Researcher: The target is the salivary secreted peptide of Bombyx mori.

Target sequence: MKLILFVLAVTAVVSANEEANVKSSRRSELNLGFISFQDRLLLRRYVTRTSSSTSWSYFFWHQEPFGTRITAIRARESGISQSPTVRVFSGGVGFNTVNIEFRNAPGRGYRYQLEIWGR

Starting binder: ELEADFSGFSKNQLKFMKAMQKVAKKSGKPFQGSMLAKGDDDDSEPPFPPKLEGADDEEIEKALEEMDEELDKEEAEQ

This is the structural model for those sequences.
């Protein structure tokens, strides 16, 4: 019986919920999971959008080979905040893929530093 | 009504992810994709294929065709 897998899944959900709850203050950042000394940087990328009168959702997929798992995701807004939002749409910590949604506020843009860590 | 998937994936997202995992396994490299949608109305499937980086378009097309074939087989065998 795979009780160990069940416990790991429950633990991951609780950790993500706690960080999401902390970030529910409408901050425009992601701070999910934990970075250990065995993790490596899988992706570091700047995600930018110039101001636009219309709100747009930009979905970003990052795909790793099956043997790699994402352990942490960081998205930090740089410069003056323009009240954008960012969230994990699917996948994420514990998976080998993630779909992140970035959305600008009407009349504004954003500039994020995105990092994805894993092993 | 929400999809009842604890992984946060719908059936269409799982199909797409399975195909992309095949491509990543064959190439042994990570890759990225992106899609832009208007921000206030989004209940439709993501367009196929998404705009992809670091992956070969030909390999992606093959993987999607293979996944469609596998799904058709599984459904017929059920």
């Amino acid at each position: 019986m795979k009780l160990i897998l069940f416990v790991l899944a429950v633990t991951a959900v609780v950790s993500a919920n706690e960080e999401a709850n902390v970030k529910s203050s409408r901050r425009s950042e992601l701070n999910l999971g934990f970075i250990s000394f065995q993790d490596r940087l899988l992706l570091r990328r700047y995600v930018t959008r110039t101001s636009s009168s219309t709100s747009w959702s930009y979905f970003f997929w990052h795909q790793e080979p099956f043997g790699t798992r994402i352990t942490a995701i960081r998205a930090r807004e740089s410069g003056i905040s323009q009240s954008p939002t960012v969230r994990v749409f699917s996948g994420g910590v514990g998976f080998n893929t993630v779909n992140i949604e970035f959305r600008n506020a009407p009349g504004r843009g954003y500039r994020y530093q995105l990092e994805i860590w894993g092993r | 009504e929400l999809e009842a998937d604890f992984s946060g994936f719908s059936k269409n997202q799982l199909k797409f992810m399975k195909a992309m995992q095949k491509v990543a396994k064959k190439s042994g490299k990570p890759f990225q994709g992106s899609m832009l949608a208007k921000g206030d109305d989004d209940d439709s499937e993501p367009p196929f294929p998404p705009k992809l980086e670091g992956a070969d378009d030909e390999e992606i097309e093959k993987a999607l065709e293979e996944m469609d074939e596998e799904l058709d087989k599984e459904e017929a065998e059920q």

Modeller: Every structure and binding effect here is a computational prediction, not a measurement.

Researcher: What does Gln32Met + Leu36Arg + Ala37Ser in the binder do to affinity?

Modeller: It reduces predicted affinity, and no reliable pose emerges. Originally, binder Gln32 packs against target Phe60 and hydrogen-bonds to target His62, while binder Leu36 rests on target Trp56 and Tyr58. Methionine may forfeit that bond and arginine may fit the rings poorly, but the effects cannot be separated.

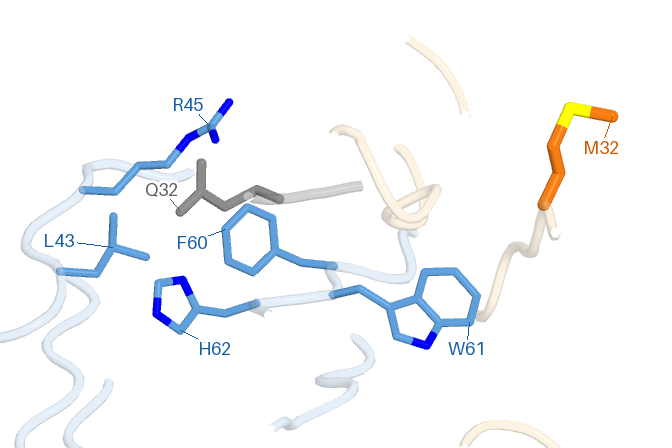
Gln32Met overlaid on the earlier pose, with the old side chain gray, the new one orange and target residues, including Phe60 and His62, blue. In every panel, a dashed line is a polar contact in that particular model; the text follows the consensus of the predictions, so the two can differ.

Researcher: Is Ala24Pro + Phe31Leu + Lys38Tyr a gain, a loss or neutral?

Modeller: Neutral, as predicted, so it is not kept. Binder Leu31 retains the backbone hydrogen bond and packing with target Gln63, suggesting a ring is unnecessary there. In a shifted pose, binder position 38 trades packing against target Thr54 and Trp56 for a backbone bond to target Arg103.

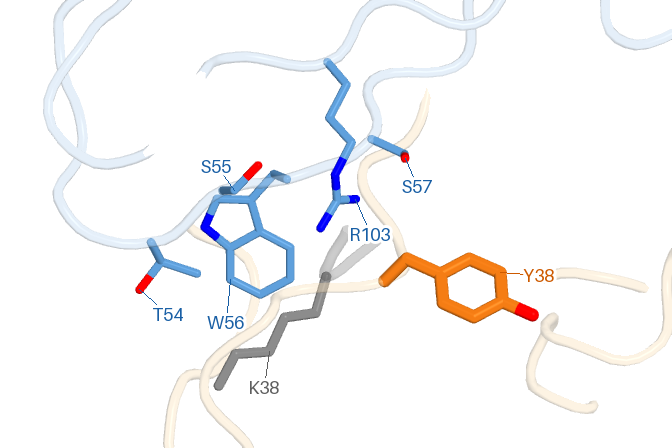
Lys38Tyr with target Thr54, Trp56 and Arg103.

Researcher: What is the binding consequence of Phe31Tyr + Pro46Gly?

Modeller: Predicted binding is essentially unaltered, and the starting binder stays. Its position 31 stops packing against target Gln63 but keeps the backbone bond, which may matter more. Binder loop position 46 has no stable target contact either way.

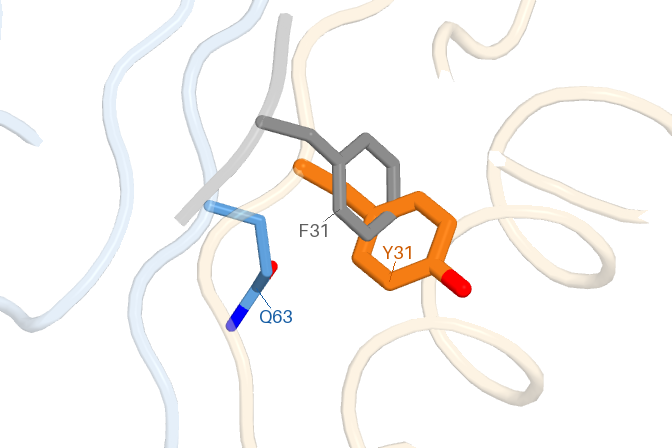
Phe31Tyr with target Gln63.

Researcher: Does Lys38Met + Glu53His raise, lower or preserve binding?

Modeller: It lowers predicted binding and leaves the pose uncertain. The mutations replace a lysine lying against target Thr54 and Trp56 and a glutamate salt-bridged to target Arg45. Mostly uncharged histidine is a poor partner for arginine, but either mutation could be responsible.

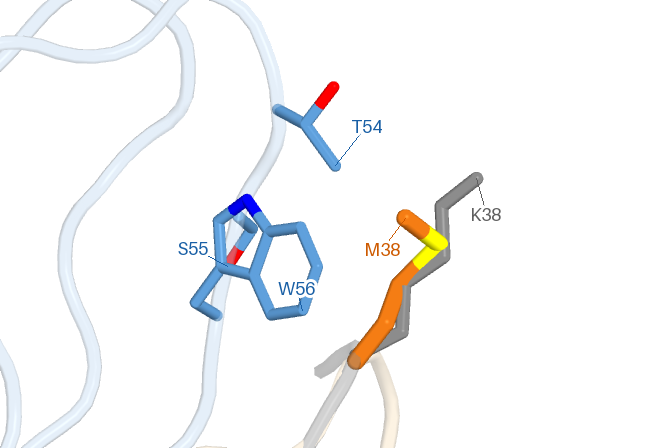
Lys38Met with target Thr54, Ser55 and Trp56.

Researcher: What does Gly8Pro + Lys38Ser do to affinity?

Modeller: It leaves predicted affinity about the same and is set aside. Binder Ser38 still touches target Trp56, so lysine's length and charge seem dispensable. Binder position 8 has no lasting target contact, and a shifted pose brings binder Pro46 and Pro47 against the same tryptophan.

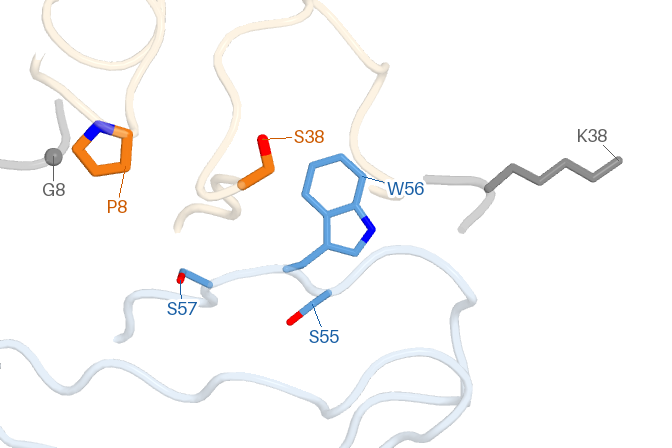
Lys38Ser and Gly8Pro with target Ser55, Trp56 and Ser57, the old binder overlaid on the new pose.

Researcher: How would you label Phe9Met + Lys51Glu: gain, loss or neutral?

Modeller: A predicted gain, and this mutant becomes the working design. Binder position 9 gives up packing against target Ser90 and Phe95, and neither new residue holds a target contact. The pose shifts, bringing binder Ala24 and Lys25 onto target Pro65 and breaking binder Glu53's salt bridge. These contacts do not clearly explain the gain.

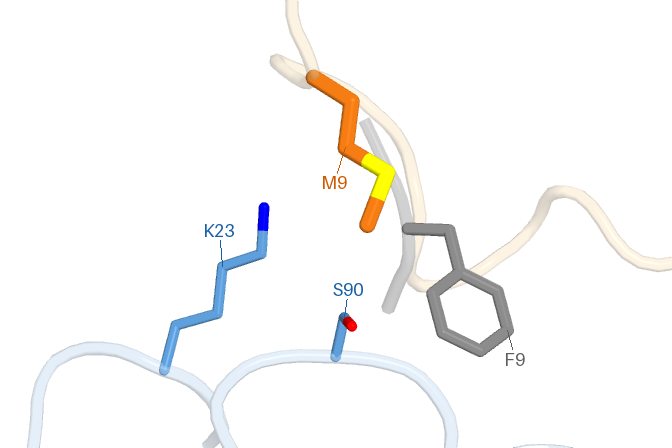
Phe9Met with target Lys23 and Ser90, the old binder overlaid on the new pose.

Researcher: Summarise what Gln32Met + Ser44Asn + Pro46Trp means for binding.

Modeller: Greatly reduced predicted binding, with no dependable pose. In the working design, Pro46 lies against target Phe59, Trp61 and Phe89, where tryptophan may be too bulky. The glutamine that bonds to target His62 is also replaced again, though not in isolation.

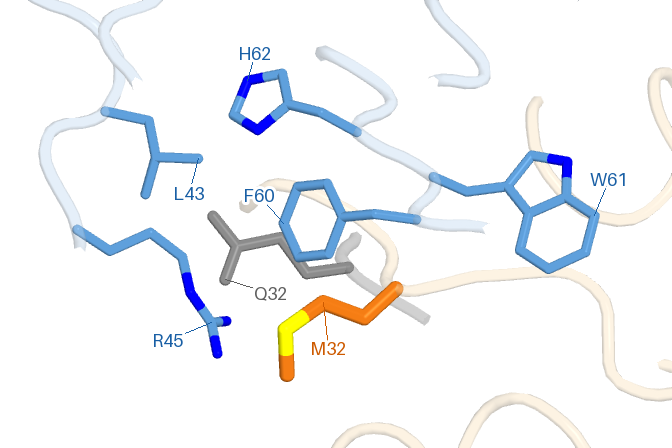
Gln32Met overlaid on the earlier pose, with target Leu43, Phe60 and His62.

Researcher: Is binding raised, lowered or preserved by Ser7Ile + Gly39Ala + Glu75Ile?

Modeller: Raised greatly in the prediction, and all three mutations carry forward. Binder Ala39 keeps the backbone bond to target Ser55 and adds packing there and against target Trp56 and Arg103. Binder helix position 75, previously just grazing target Arg45, now packs against it and target Leu43. Added nonpolar contact plausibly helps, but the pose also shifts, giving binder Asp43 a salt bridge to target Arg26. Binder Ile7 makes no consistent contact.

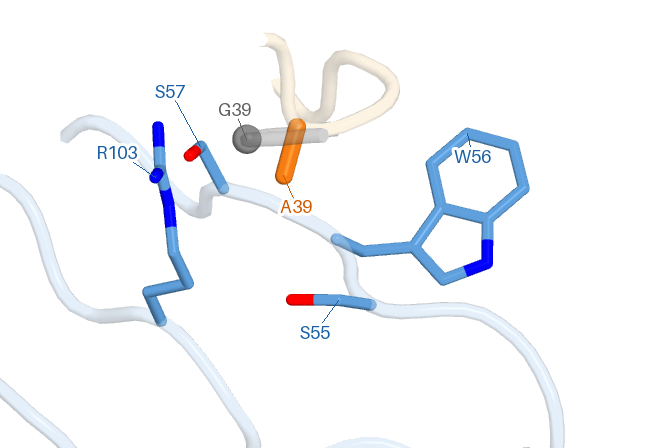
Gly39Ala with target Ser55, Trp56 and Arg103, the old binder overlaid on the new pose.

Researcher: How does Ala39Asp + Glu45Phe + Pro46Arg affect affinity?

Modeller: It sharply reduces predicted affinity. Binder Asp39 gains a salt bridge to target Arg103, and binder Phe45 reaches target Phe59. However, binder positions 39 and 46 lose their packing against target Trp56 and Phe89, respectively. The new contacts apparently fail to compensate as the pose moves.

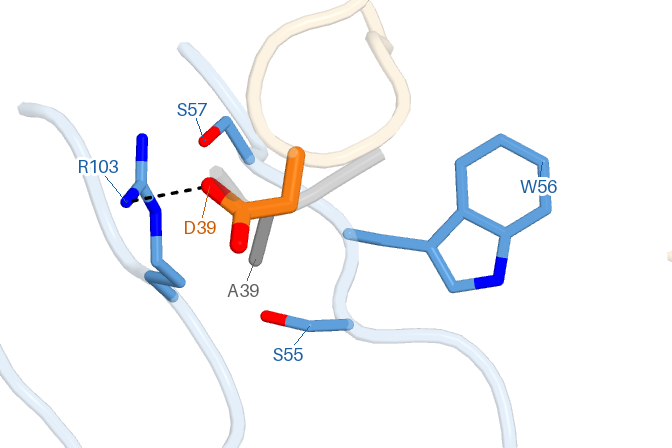
Ala39Asp with target Ser55, Trp56 and Arg103.

Researcher: Gain, loss or neutral for Phe31Pro + Leu36Pro?

Modeller: A large predicted loss, with no trustworthy pose. Both sit in the binder strand that pairs with the target, Phe31 bonding to target Gln63 and Leu36 covering target Arg49, Trp56 and Tyr58. Proline lacks an amide hydrogen and restricts the backbone, so it probably disrupts pairing here.

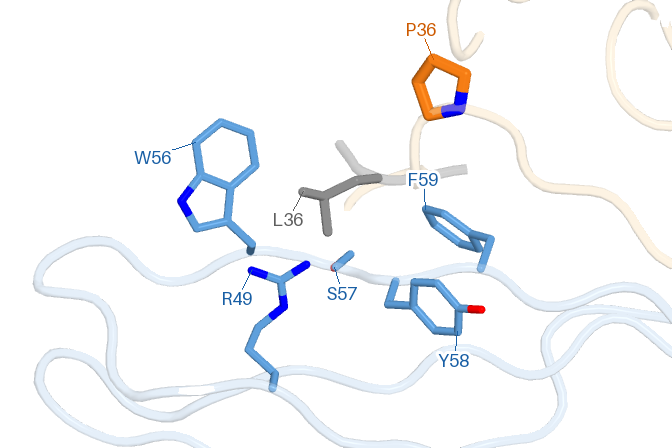
Leu36Pro overlaid on the earlier pose, with target Arg49, Trp56 and Tyr58.

Researcher: What follows for binding from Ser34Ala + Met35Val?

Modeller: Modelled binding is about unaltered, so the working design stays. Binder Ala34 still meets target Tyr58, and binder Val35 keeps the backbone bond to target Phe59 and packing against target Trp61. A small residue and a strand-friendly hydrophobic one seem adequate substitutes.

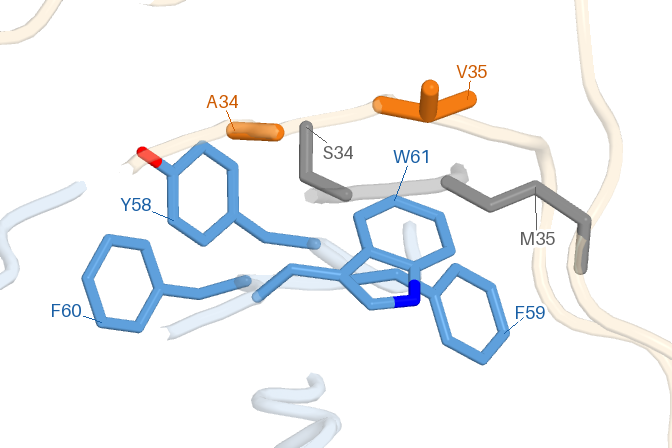
Met35Val and Ser34Ala with target Tyr58, Phe59 and Trp61.

Researcher: Does Ala37His + Lys38Pro raise, lower or preserve binding?

Modeller: It raises predicted binding, and both mutations join the working design. Binder His37 keeps the backbone bond to target Ser57 and adds packing against target Phe59, a plausible partner for its ring. Binder Pro38 loses target Thr54 but stays on target Trp56. Proline may fit at this strand end because its neighbours supply the backbone bonds. Neither mutation earns the credit alone.

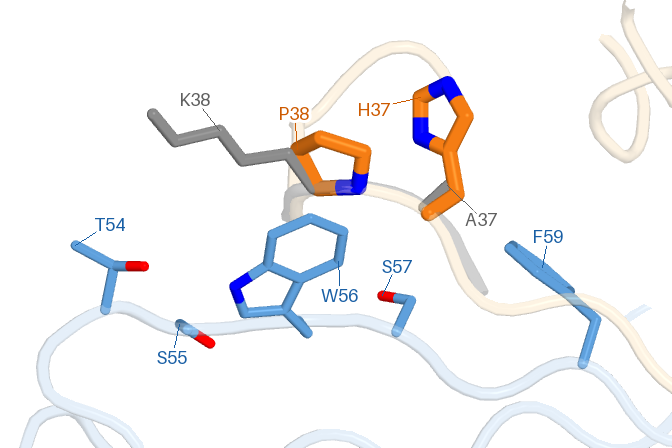
Ala37His and Lys38Pro with target Trp56, Ser57 and Phe59.

Researcher: What happens to affinity with Phe16Ile + Leu71Lys?

Modeller: Predicted affinity falls steeply. From separate binder helices, Phe16 covers target Trp61 and Leu71 covers target Phe60, and neither replacement maintains contact. Isoleucine may lack the reach, and charged lysine may suit that hydrophobic spot poorly.

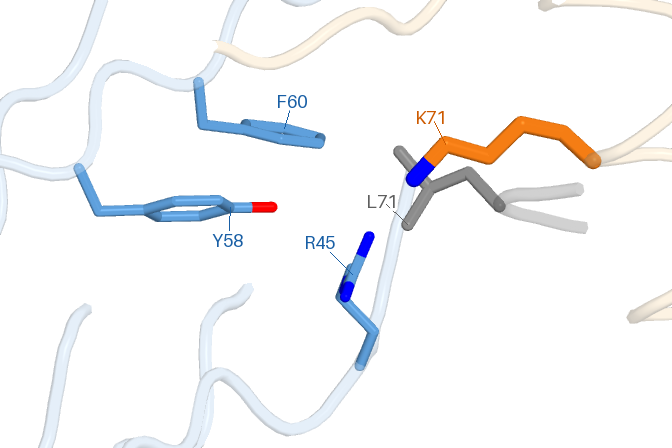
Leu71Lys with target Arg45, Tyr58 and Phe60.

Researcher: Is Phe16Ala + Gln21Met a gain, a loss or neutral?

Modeller: A large predicted loss, and the binder cannot be placed reliably. Its Gln21 only brushes target Gln63, so removing the ring that meets target Trp61 is the likelier cause, though unproven.

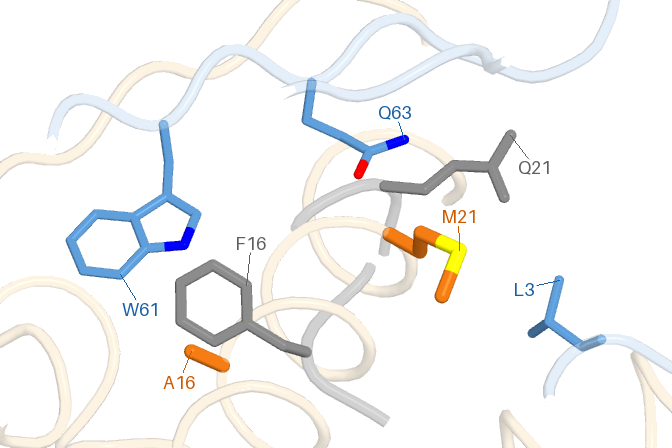
Gln21Met and Phe16Ala with target Trp61 and Gln63.

Researcher: Summarise the effect of Ala24Gly + Pro30Val on binding.

Modeller: Much reduced binding is predicted. Binder Ala24 rests on target Pro65, and binder Pro30 on target His62 and Glu64, whereas their replacements only skim the surface in a shifted pose. Glycine may loosen the helix, and valine the loop entering the strand.

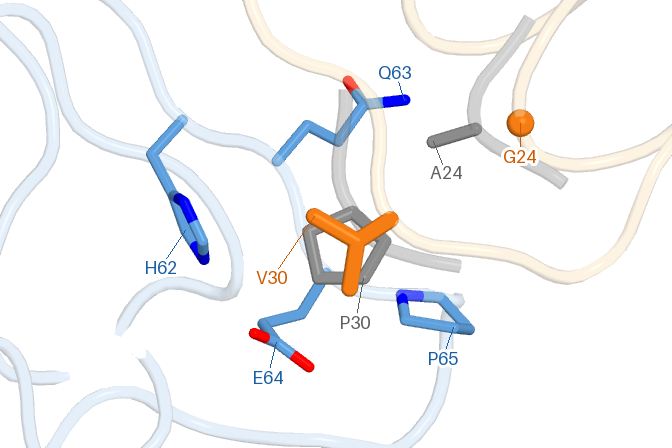
Pro30Val and Ala24Gly with target His62, Glu64 and Pro65, the old binder overlaid on the new pose.

Researcher: Does Pro30Val + Asp68Met + Ile75Glu raise, lower or preserve binding?

Modeller: It lowers predicted binding greatly. Binder Val30 keeps target His62 but loses target Glu64, and binder position 68 has no stable contact either way. Binder Glu75 gains a salt bridge to target Arg45, yet binder Asp41 loses one to target Arg103, and binder Gln78 leaves target Tyr46. Pro30Val is again a suspect, but is not isolated.

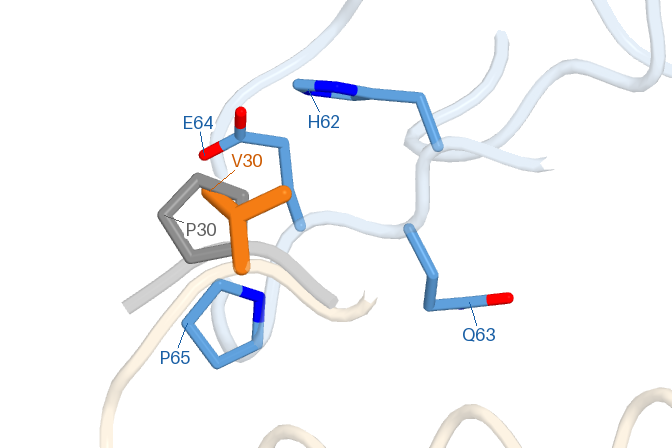
Pro30Val with target His62, Gln63, Glu64 and Pro65.

Researcher: Which design is best overall?

Modeller: The one carrying Ser7Ile + Phe9Met + Ala37His + Lys38Pro + Gly39Ala + Lys51Glu + Glu75Ile. It is predicted to bind far better than the start, with a confidently modelled interface.

Final binder: ELEADFIGMSKNQLKFMKAMQKVAKKSGKPFQGSMLHPADDDDSEPPFPPELEGADDEEIEKALEEMDEELDKEIAEQ

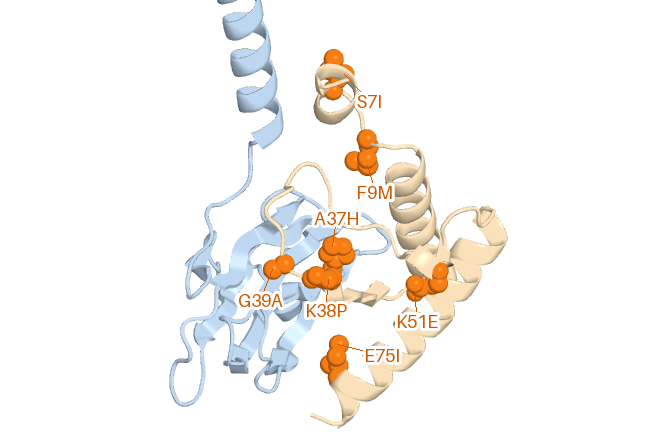
The final complex, with the target pale blue, the binder pale orange and side chains that differ from the start as orange spheres.

Researcher: What does this target want from a binder?

Modeller: The predictions favor an extended segment whose positions 31, 33, 35, 37 and 39 make backbone bonds to target Gln63, Trp61, Phe59, Ser57 and Ser55. Side-chain preferences are inferences, since the mutations come in groups. Along that segment, they point to Gln32 for bonding to target His62, and to Leu36, His37, Pro38 and Ala39 for covering target Trp56, Tyr58 and Phe59. Binder positions 31, 34, 35 and 38 allow some variety.

Around the strand, the predictions favor hydrophobic binder residues: Phe16 on target Trp61, Leu71 on target Phe60 and Ile75 along target Arg45. Compact binder Ala24, Pro30 and Pro46 suit target Pro65, Glu64 and Phe89, respectively. The changes to avoid are prolines at binder positions 31 and 36, smaller residues at 16, bulky ones at 46, and acids at 39 or 75, even when they offer a salt bridge.